# Fitting a helical minibinder to a Roadblock/LAMTOR2 domain

A loop leucine, close to an aspartate, marks the centre of the binding site on this target, a Roadblock/LAMTOR2 domain-containing protein from Caldisericota. The binder is a 65-residue minibinder with two helices. All structures and binding effects here are computed, and only experiments could confirm them.

Target sequence: MEEFEQIIKYFAENIEGLIFAGLVGRDGLPISIIAKENLEKAESSAEIAEVYNSVQRTVKALQLGNLEELFFSTEKMGIFVVTVSENYFIALGMKNPANIGRARLETRRMIPKIKEMIK

Starting binder sequence: MTPAERRAALQRREAELRSMGRALLAELRSLAAQGLTGSARYKRTNATRERVLKELASVIRQLAQ

Co-folded model of the target and the binder:
Amino acid sequence: MEEFEQIIKYFAENIEGLIFAGLVGRDGLPISIIAKENLEKAESSAEIAEVYNSVQRTVKALQLGNLEELFFSTEKMGIFVVTVSENYFIALGMKNPANIGRARLETRRMIPKIKEMIK
Amino acid sequence: MTPAERRAALQRREAELRSMGRALLAELRSLAAQGLTGSARYKRTNATRERVLKELASVIRQLAQ
Repeated sequence: MEEFEQIIKYFAENIEGLIFAGLVGRDGLPISIIAKENLEKAESSAEIAEVYNSVQRTVKALQLGNLEELFFSTEKMGIFVVTVSENYFIALGMKNPANIGRARLETRRMIPKIKEMIK
Repeated sequence: MTPAERRAALQRREAELRSMGRALLAELRSLAAQGLTGSARYKRTNATRERVLKELASVIRQLAQ
């Protein structure tokens, strides 16, 4: 129950500059999310899920297998998204400049545990 | 209740909670488009959404056991 929240808190403690972190379904519903300010809006998860799904469709159309991760940078933050399972992904928002290497390391470390929690 | 019956009930509840969550999200997006994110209705709808998502997380966890 609290286990999802503990993983999200782990990201906040180990990824410098983290603004939000979430475990999000491909339907746009966040299973667990933490955000420092006005980024707790439900809309954020849904908007990111639309991006994830669009990129996954392209990956499939190009016959490149499954999307593993994507990153996009904006004026205000960098957003790192990584596949957990067929139906779930992690989304991280970080202050610029985003430390993608740290984000990749920490998410990769936690993915096996998250997979056990969502099957 | 048998383990199979319990699992089926949890799967049905998961689907119900996801449907509720998507409907609440749609309402929040509509209110945001109207500039009403500070309204009492937005706050109440979001509070309901948070309760739904909390139960959904619990159901997902139980299905993983």

That central residue is the target's Leu29. From the binder's first helix, Arg18 and Arg22 lie against it and form salt bridges with target Asp27, while binder Arg29 pairs with target Glu47 and Glu50. The second helix covers a largely nonpolar stretch that includes target Phe4, Pro30, Ile31 and Ile118. Each variant is made from, and compared with, the working design, meaning the best so far.

## The polar contacts and their surroundings

Q: Does the binder with tyrosine in place of Arg18 and valine in place of Leu56 lose predicted binding relative to the working design?

A: Yes, by a wide margin. Arg18 pairs with target Asp27, rests on Leu29 and hydrogen-bonds to Tyr88, while binder Leu56 meets target Ile31. The variant has no reliable modelled pose. Losing the charge or shortening the leucine could each contribute.

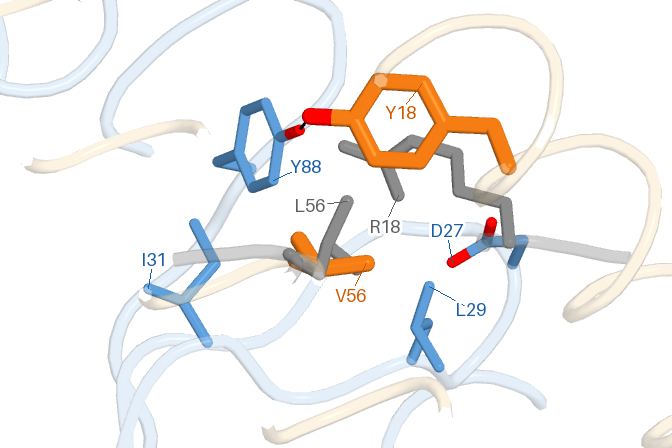
Tyrosine in place of Arg18 and valine in place of Leu56 near target Asp27, Leu29, Ile31 and Tyr88, with old side chains gray, new ones orange and target residues blue. Here and below, any dashes link polar atoms that lie close in one sampled model; the text follows the consensus of the predictions, so the two can differ.

Q: Is the variant with asparagine in place of Arg29 and tryptophan in place of Ala64 predicted to be the better binder?

A: No, it is predicted to be far worse, and its placement is uncertain. Neutral asparagine cannot reproduce arginine's salt bridges with target Glu47 and Glu50, and tryptophan may crowd the spot where alanine meets target Met117 and Lys119. The effects cannot be separated.

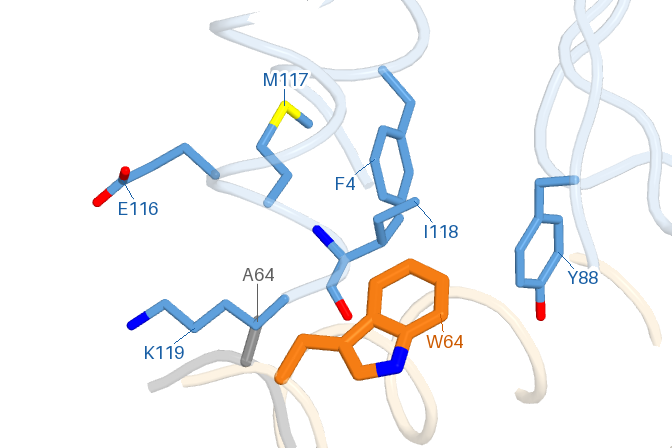
Tryptophan in place of Ala64, near target Met117, Ile118 and Lys119.

Q: Could you check whether histidine in place of Glu14 gives the target a stronger predicted partner?

A: No, it gives a much weaker one. Binder Glu14 only grazes target Tyr88, and the variant cannot be placed reliably, so the contacts do not explain the loss.

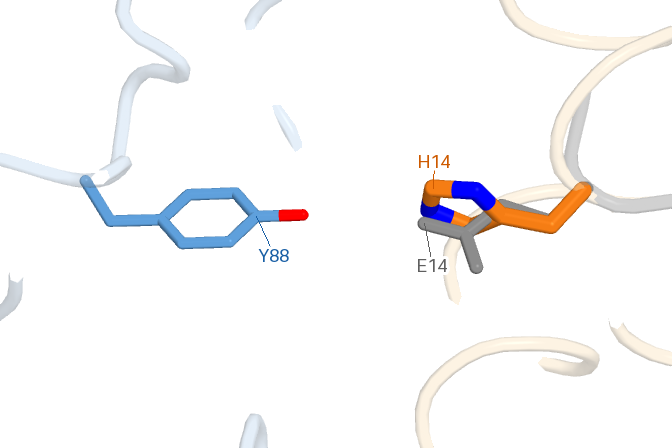
Histidine in place of Glu14 beside target Tyr88, with the variant overlaid on the working design's pose.

## The nonpolar patch and the acidic helix

Q: Does glutamate in place of the binder's Ala57 compromise predicted binding?

A: Yes, it does. Alanine sits against target Phe4, and the variant yields no dependable pose. A larger, charged side chain probably suits that aromatic surface poorly.

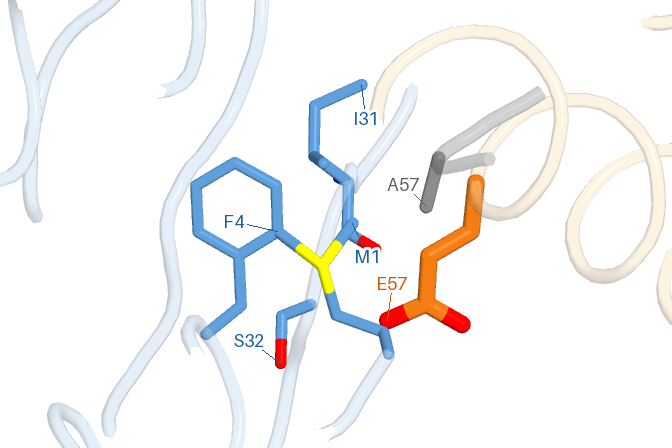
Glutamate in place of Ala57, near target Met1, Phe4, Ile31 and Ser32.

Q: Is the variant with leucine in place of Ile60 predicted to be the better binder?

A: No, it is predicted to be worse. Isoleucine nestles against target Ile31 and Ile118, whereas leucine's contacts are uncertain. The two side chains are equal in size, which suggests that the position of the branch matters.

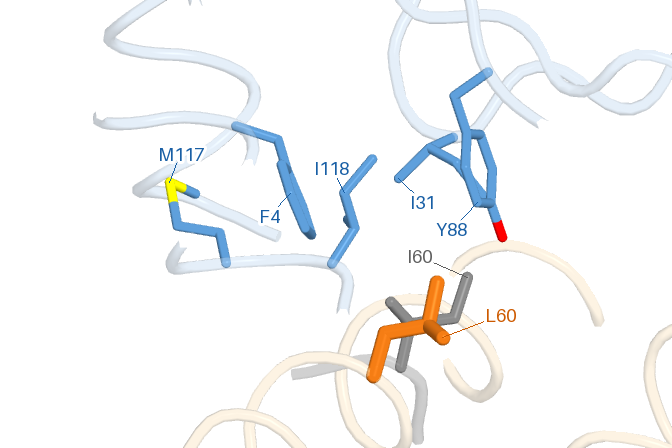
Leucine in place of Ile60, near target Phe4, Ile31 and Ile118.

Q: Would asparagine in place of both Arg29 and Tyr42 give the target a stronger predicted partner?

A: No, a far weaker one, with no trustworthy pose. Arg29 pairs with target Glu47 and Glu50, and binder Tyr42 hydrogen-bonds to target Glu43. Short, neutral asparagines may fail to engage this acidic helix, though neither mutation is tested alone.

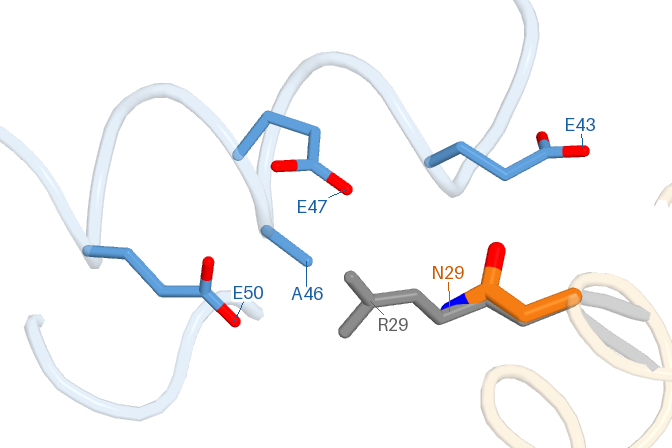
Asparagine in place of Arg29, overlaid on the working design's pose near target Glu43, Ala46, Glu47 and Glu50.

Q: Does isoleucine in place of the binder's Ala57 compromise predicted binding?

A: Yes, it weakens it, and the pose is unresolved. Both charged and nonpolar replacements fare worse than alanine, so space beside target Phe4 may be limited.

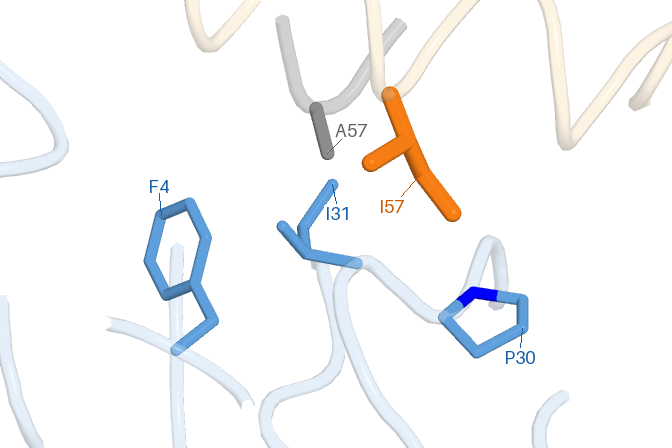
Isoleucine in place of Ala57, near target Phe4, Pro30 and Ile31.

## The central loop and the rim

Q: Is the variant with lysine in place of Leu53 predicted to be the better binder?

A: Yes, it is predicted to be better and becomes the working design. Leucine touches target Leu29 and Pro30, while lysine lies along Pro30 and Ile31, presumably using its hydrocarbon stem. Elsewhere, binder Leu25 trades target Ala42 and Ala46 for Leu29, binder Arg29 meets target Glu43, and binder Tyr42 hydrogen-bonds to the backbone of target Ala42. The gain may reflect this wider resettling.

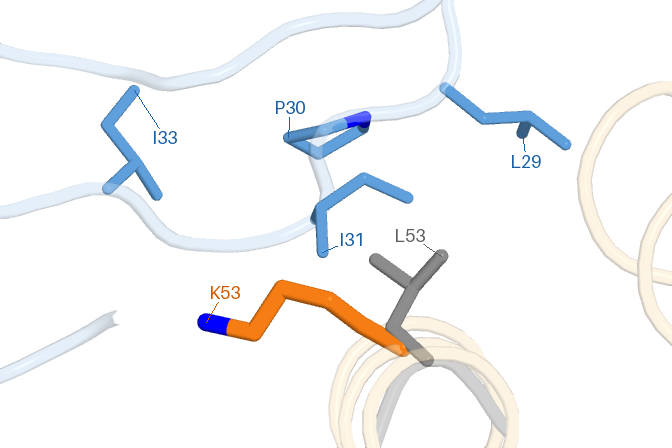
Lysine in place of Leu53, near target Leu29, Pro30, Ile31 and Ile33.

Q: Could you check whether phenylalanine in place of Leu63 gives the target a stronger predicted partner?

A: No, it gives a much weaker one. Leucine has no lasting target contact, and phenylalanine only brushes target Lys119. Binder Tyr42 loses its hydrogen bond to the target backbone and binder Ala64 leaves target Ile118, so the harm may be indirect.

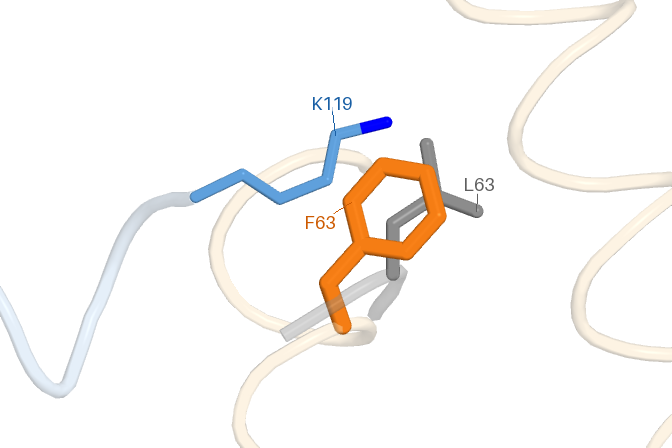
Phenylalanine in place of Leu63, beside target Lys119.

Q: Does tryptophan in place of the binder's Lys53 compromise predicted binding?

A: Yes, severely. Tryptophan keeps target Pro30 and exchanges Ile31 for Ile33 and Ala42. Binder Leu25 regains target Ala42, but the binder loses the contact of Arg29 with target Glu43, of Tyr42 with the target backbone, and of Leu56 with target Ile31. The bulky ring may win its own contacts by displacing others.

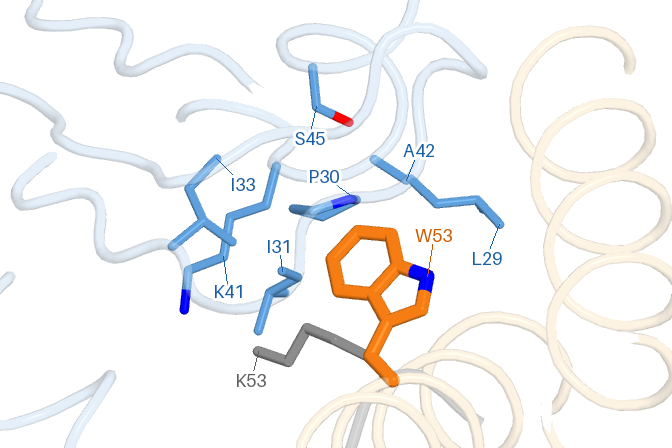
Tryptophan in place of Lys53, near target Pro30, Ile31, Ile33 and Ala42.

Q: Is the variant with glutamine in place of Glu14 predicted to be the better binder?

A: Yes, it is predicted to be better, and Gln14 joins Lys53 in the working design. Both side chains merely skim target Tyr88, so contacts offer no explanation. Shedding a negative charge near an acidic target might help, but the histidine result suggests that shape also counts.

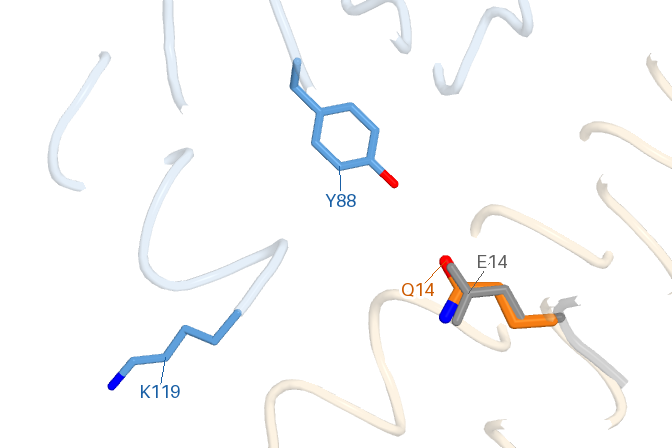
Glutamine in place of Glu14, near target Tyr88 and Lys119.

## Around the target's Ala42 and beyond

Q: Would leucine in place of Asn46, with arginine in place of Lys54, give the target a stronger predicted partner?

A: No, a far weaker one. Asn46 lightly touches target Ala42, and binder Lys54 makes no persistent target contact. With no reliable pose for the variant, the cause remains unclear.

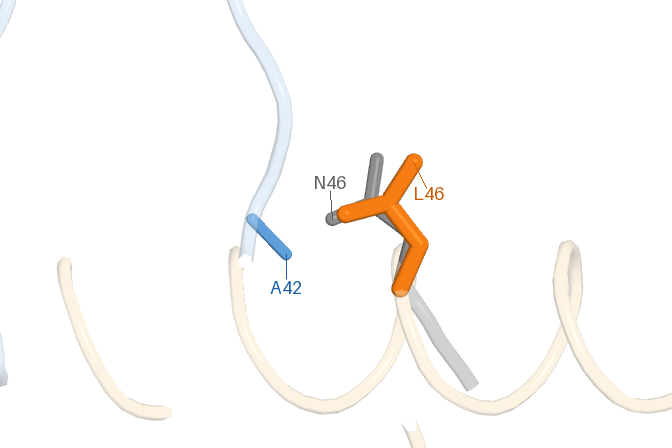
Leucine in place of Asn46, beside target Ala42.

Q: Does the binder with tyrosine in place of Arg49 and leucine in place of Lys53 lose predicted binding?

A: No, it is a large predicted improvement, and both mutations are carried forward. Tyrosine keeps arginine's contact with target Ala42 and adds Leu29, while the restored leucine keeps target Pro30 and also reaches Leu29. Binder Leu25 gains target Gly28, Ala42 and Ala46, although binder Arg29 and Leu56 release target Glu43 and Ile31, respectively. A fuller nonpolar cluster is a plausible cause. Leucine earlier trailed lysine, which hints at tyrosine or the pairing, but tyrosine is never introduced alone.

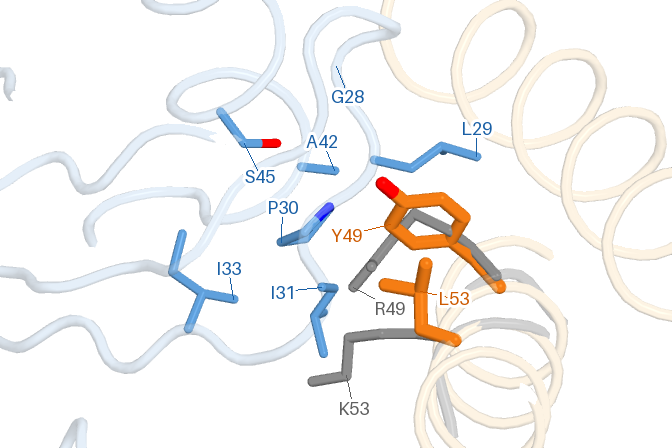
Tyrosine in place of Arg49 and leucine in place of Lys53, near target Gly28, Leu29, Pro30 and Ala42.

Q: Is the variant with leucine in place of Tyr49 and glutamate in place of Ala57 predicted to be the better binder?

A: No, it is predicted to be worse. Leucine loses target Leu29 and scarcely reaches Ala42, while glutamate still meets target Phe4. Among other shifts, binder Leu25 leaves target Gly28 and Leu29 for Glu43. The cluster seems to loosen, but this glutamate was also unfavorable alone, so either mutation could be responsible.

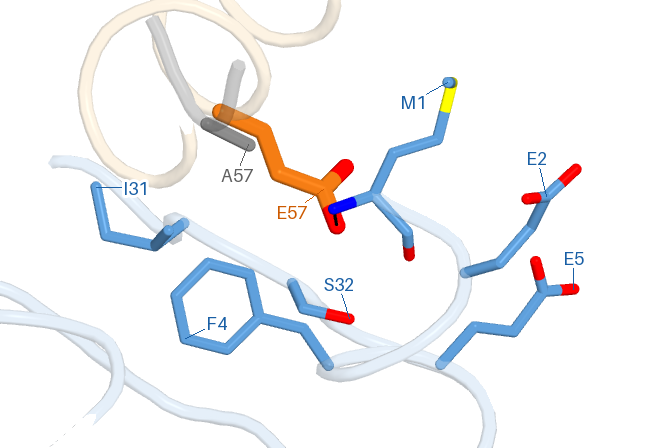
Glutamate in place of Ala57, near target Glu2, Phe4, Glu5 and Ile31.

Q: Could you check whether isoleucine in place of Leu25 gives the target a stronger predicted partner?

A: No, it gives a weaker one. Leucine spans target Gly28, Leu29, Ala42 and Ala46, whereas isoleucine retains only Leu29. Binder Tyr49 and Leu53 lose that target residue, though binder Leu56 gains it. Branching nearer the backbone probably spoils the fit between the target's loop and helix.

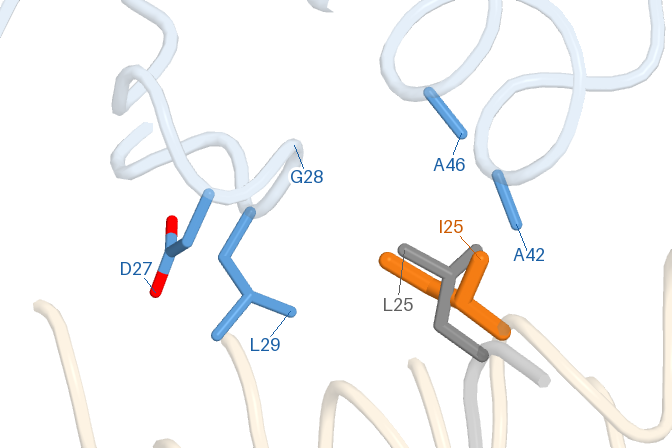
Isoleucine in place of Leu25, near target Gly28, Leu29, Ala42 and Ala46.

Q: Does methionine in place of the binder's Leu63 compromise predicted binding?

A: No, it roughly matches the working design, which stays unchanged. Neither side chain holds a contact with the target, although binder Leu56 picks up target Leu29. Flexible methionine may be easier to accommodate here than phenylalanine's ring.

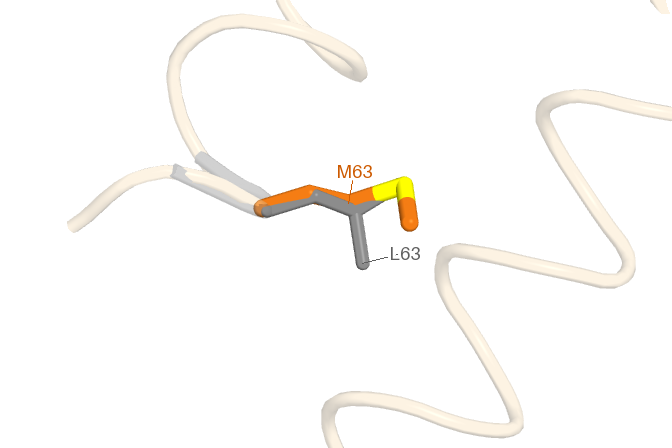
Methionine in place of Leu63, with no target residue near enough to draw.

## The whole interface

The best design carries glutamine in place of Glu14 and tyrosine in place of Arg49, with Leu53 restored. It is predicted to bind far better than the starting design, and its interface is modelled with confidence.

Final binder sequence: MTPAERRAALQRRQAELRSMGRALLAELRSLAAQGLTGSARYKRTNATYERVLKELASVIRQLAQ

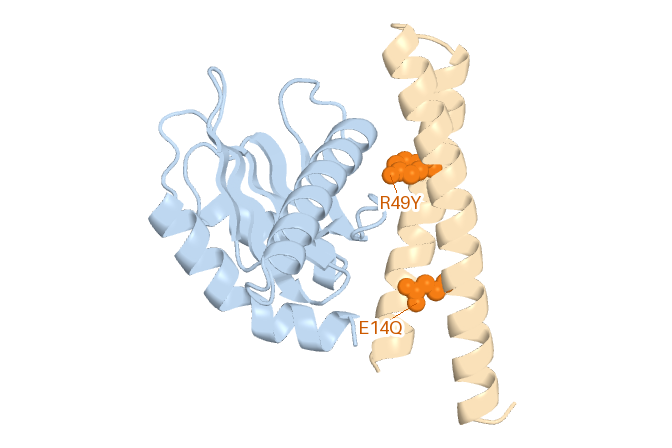
The final complex, with the target pale blue, the binder pale orange and the side chains that differ from the start as orange spheres.

The predictions favor a nonpolar cluster around target Leu29 and Ala42, supplied by binder Leu25, Tyr49 and Leu53. Farther along, they favor a small alanine at binder position 57 against target Phe4, and isoleucine at 60 against target Ile31 and Ile118. At the rim, glutamine is the preferred residue of those tried at binder position 14.

Complementary polar groups surround this core in the model. Binder Arg18 and Arg22 pair with target Asp27, binder Arg29 with target Glu47 and Glu50, binder Arg61 with target Glu3, and binder Glu50 with target Lys41. Binder Tyr42 hydrogen-bonds to target Glu43. None is tested singly, but every variant replacing Arg18, Arg29 or Tyr42 is predicted to bind far worse.

On the binder, the predictions disfavor larger side chains at 57, altered branching at 25 or 60, histidine at 14, tryptophan at 53 and phenylalanine at 63.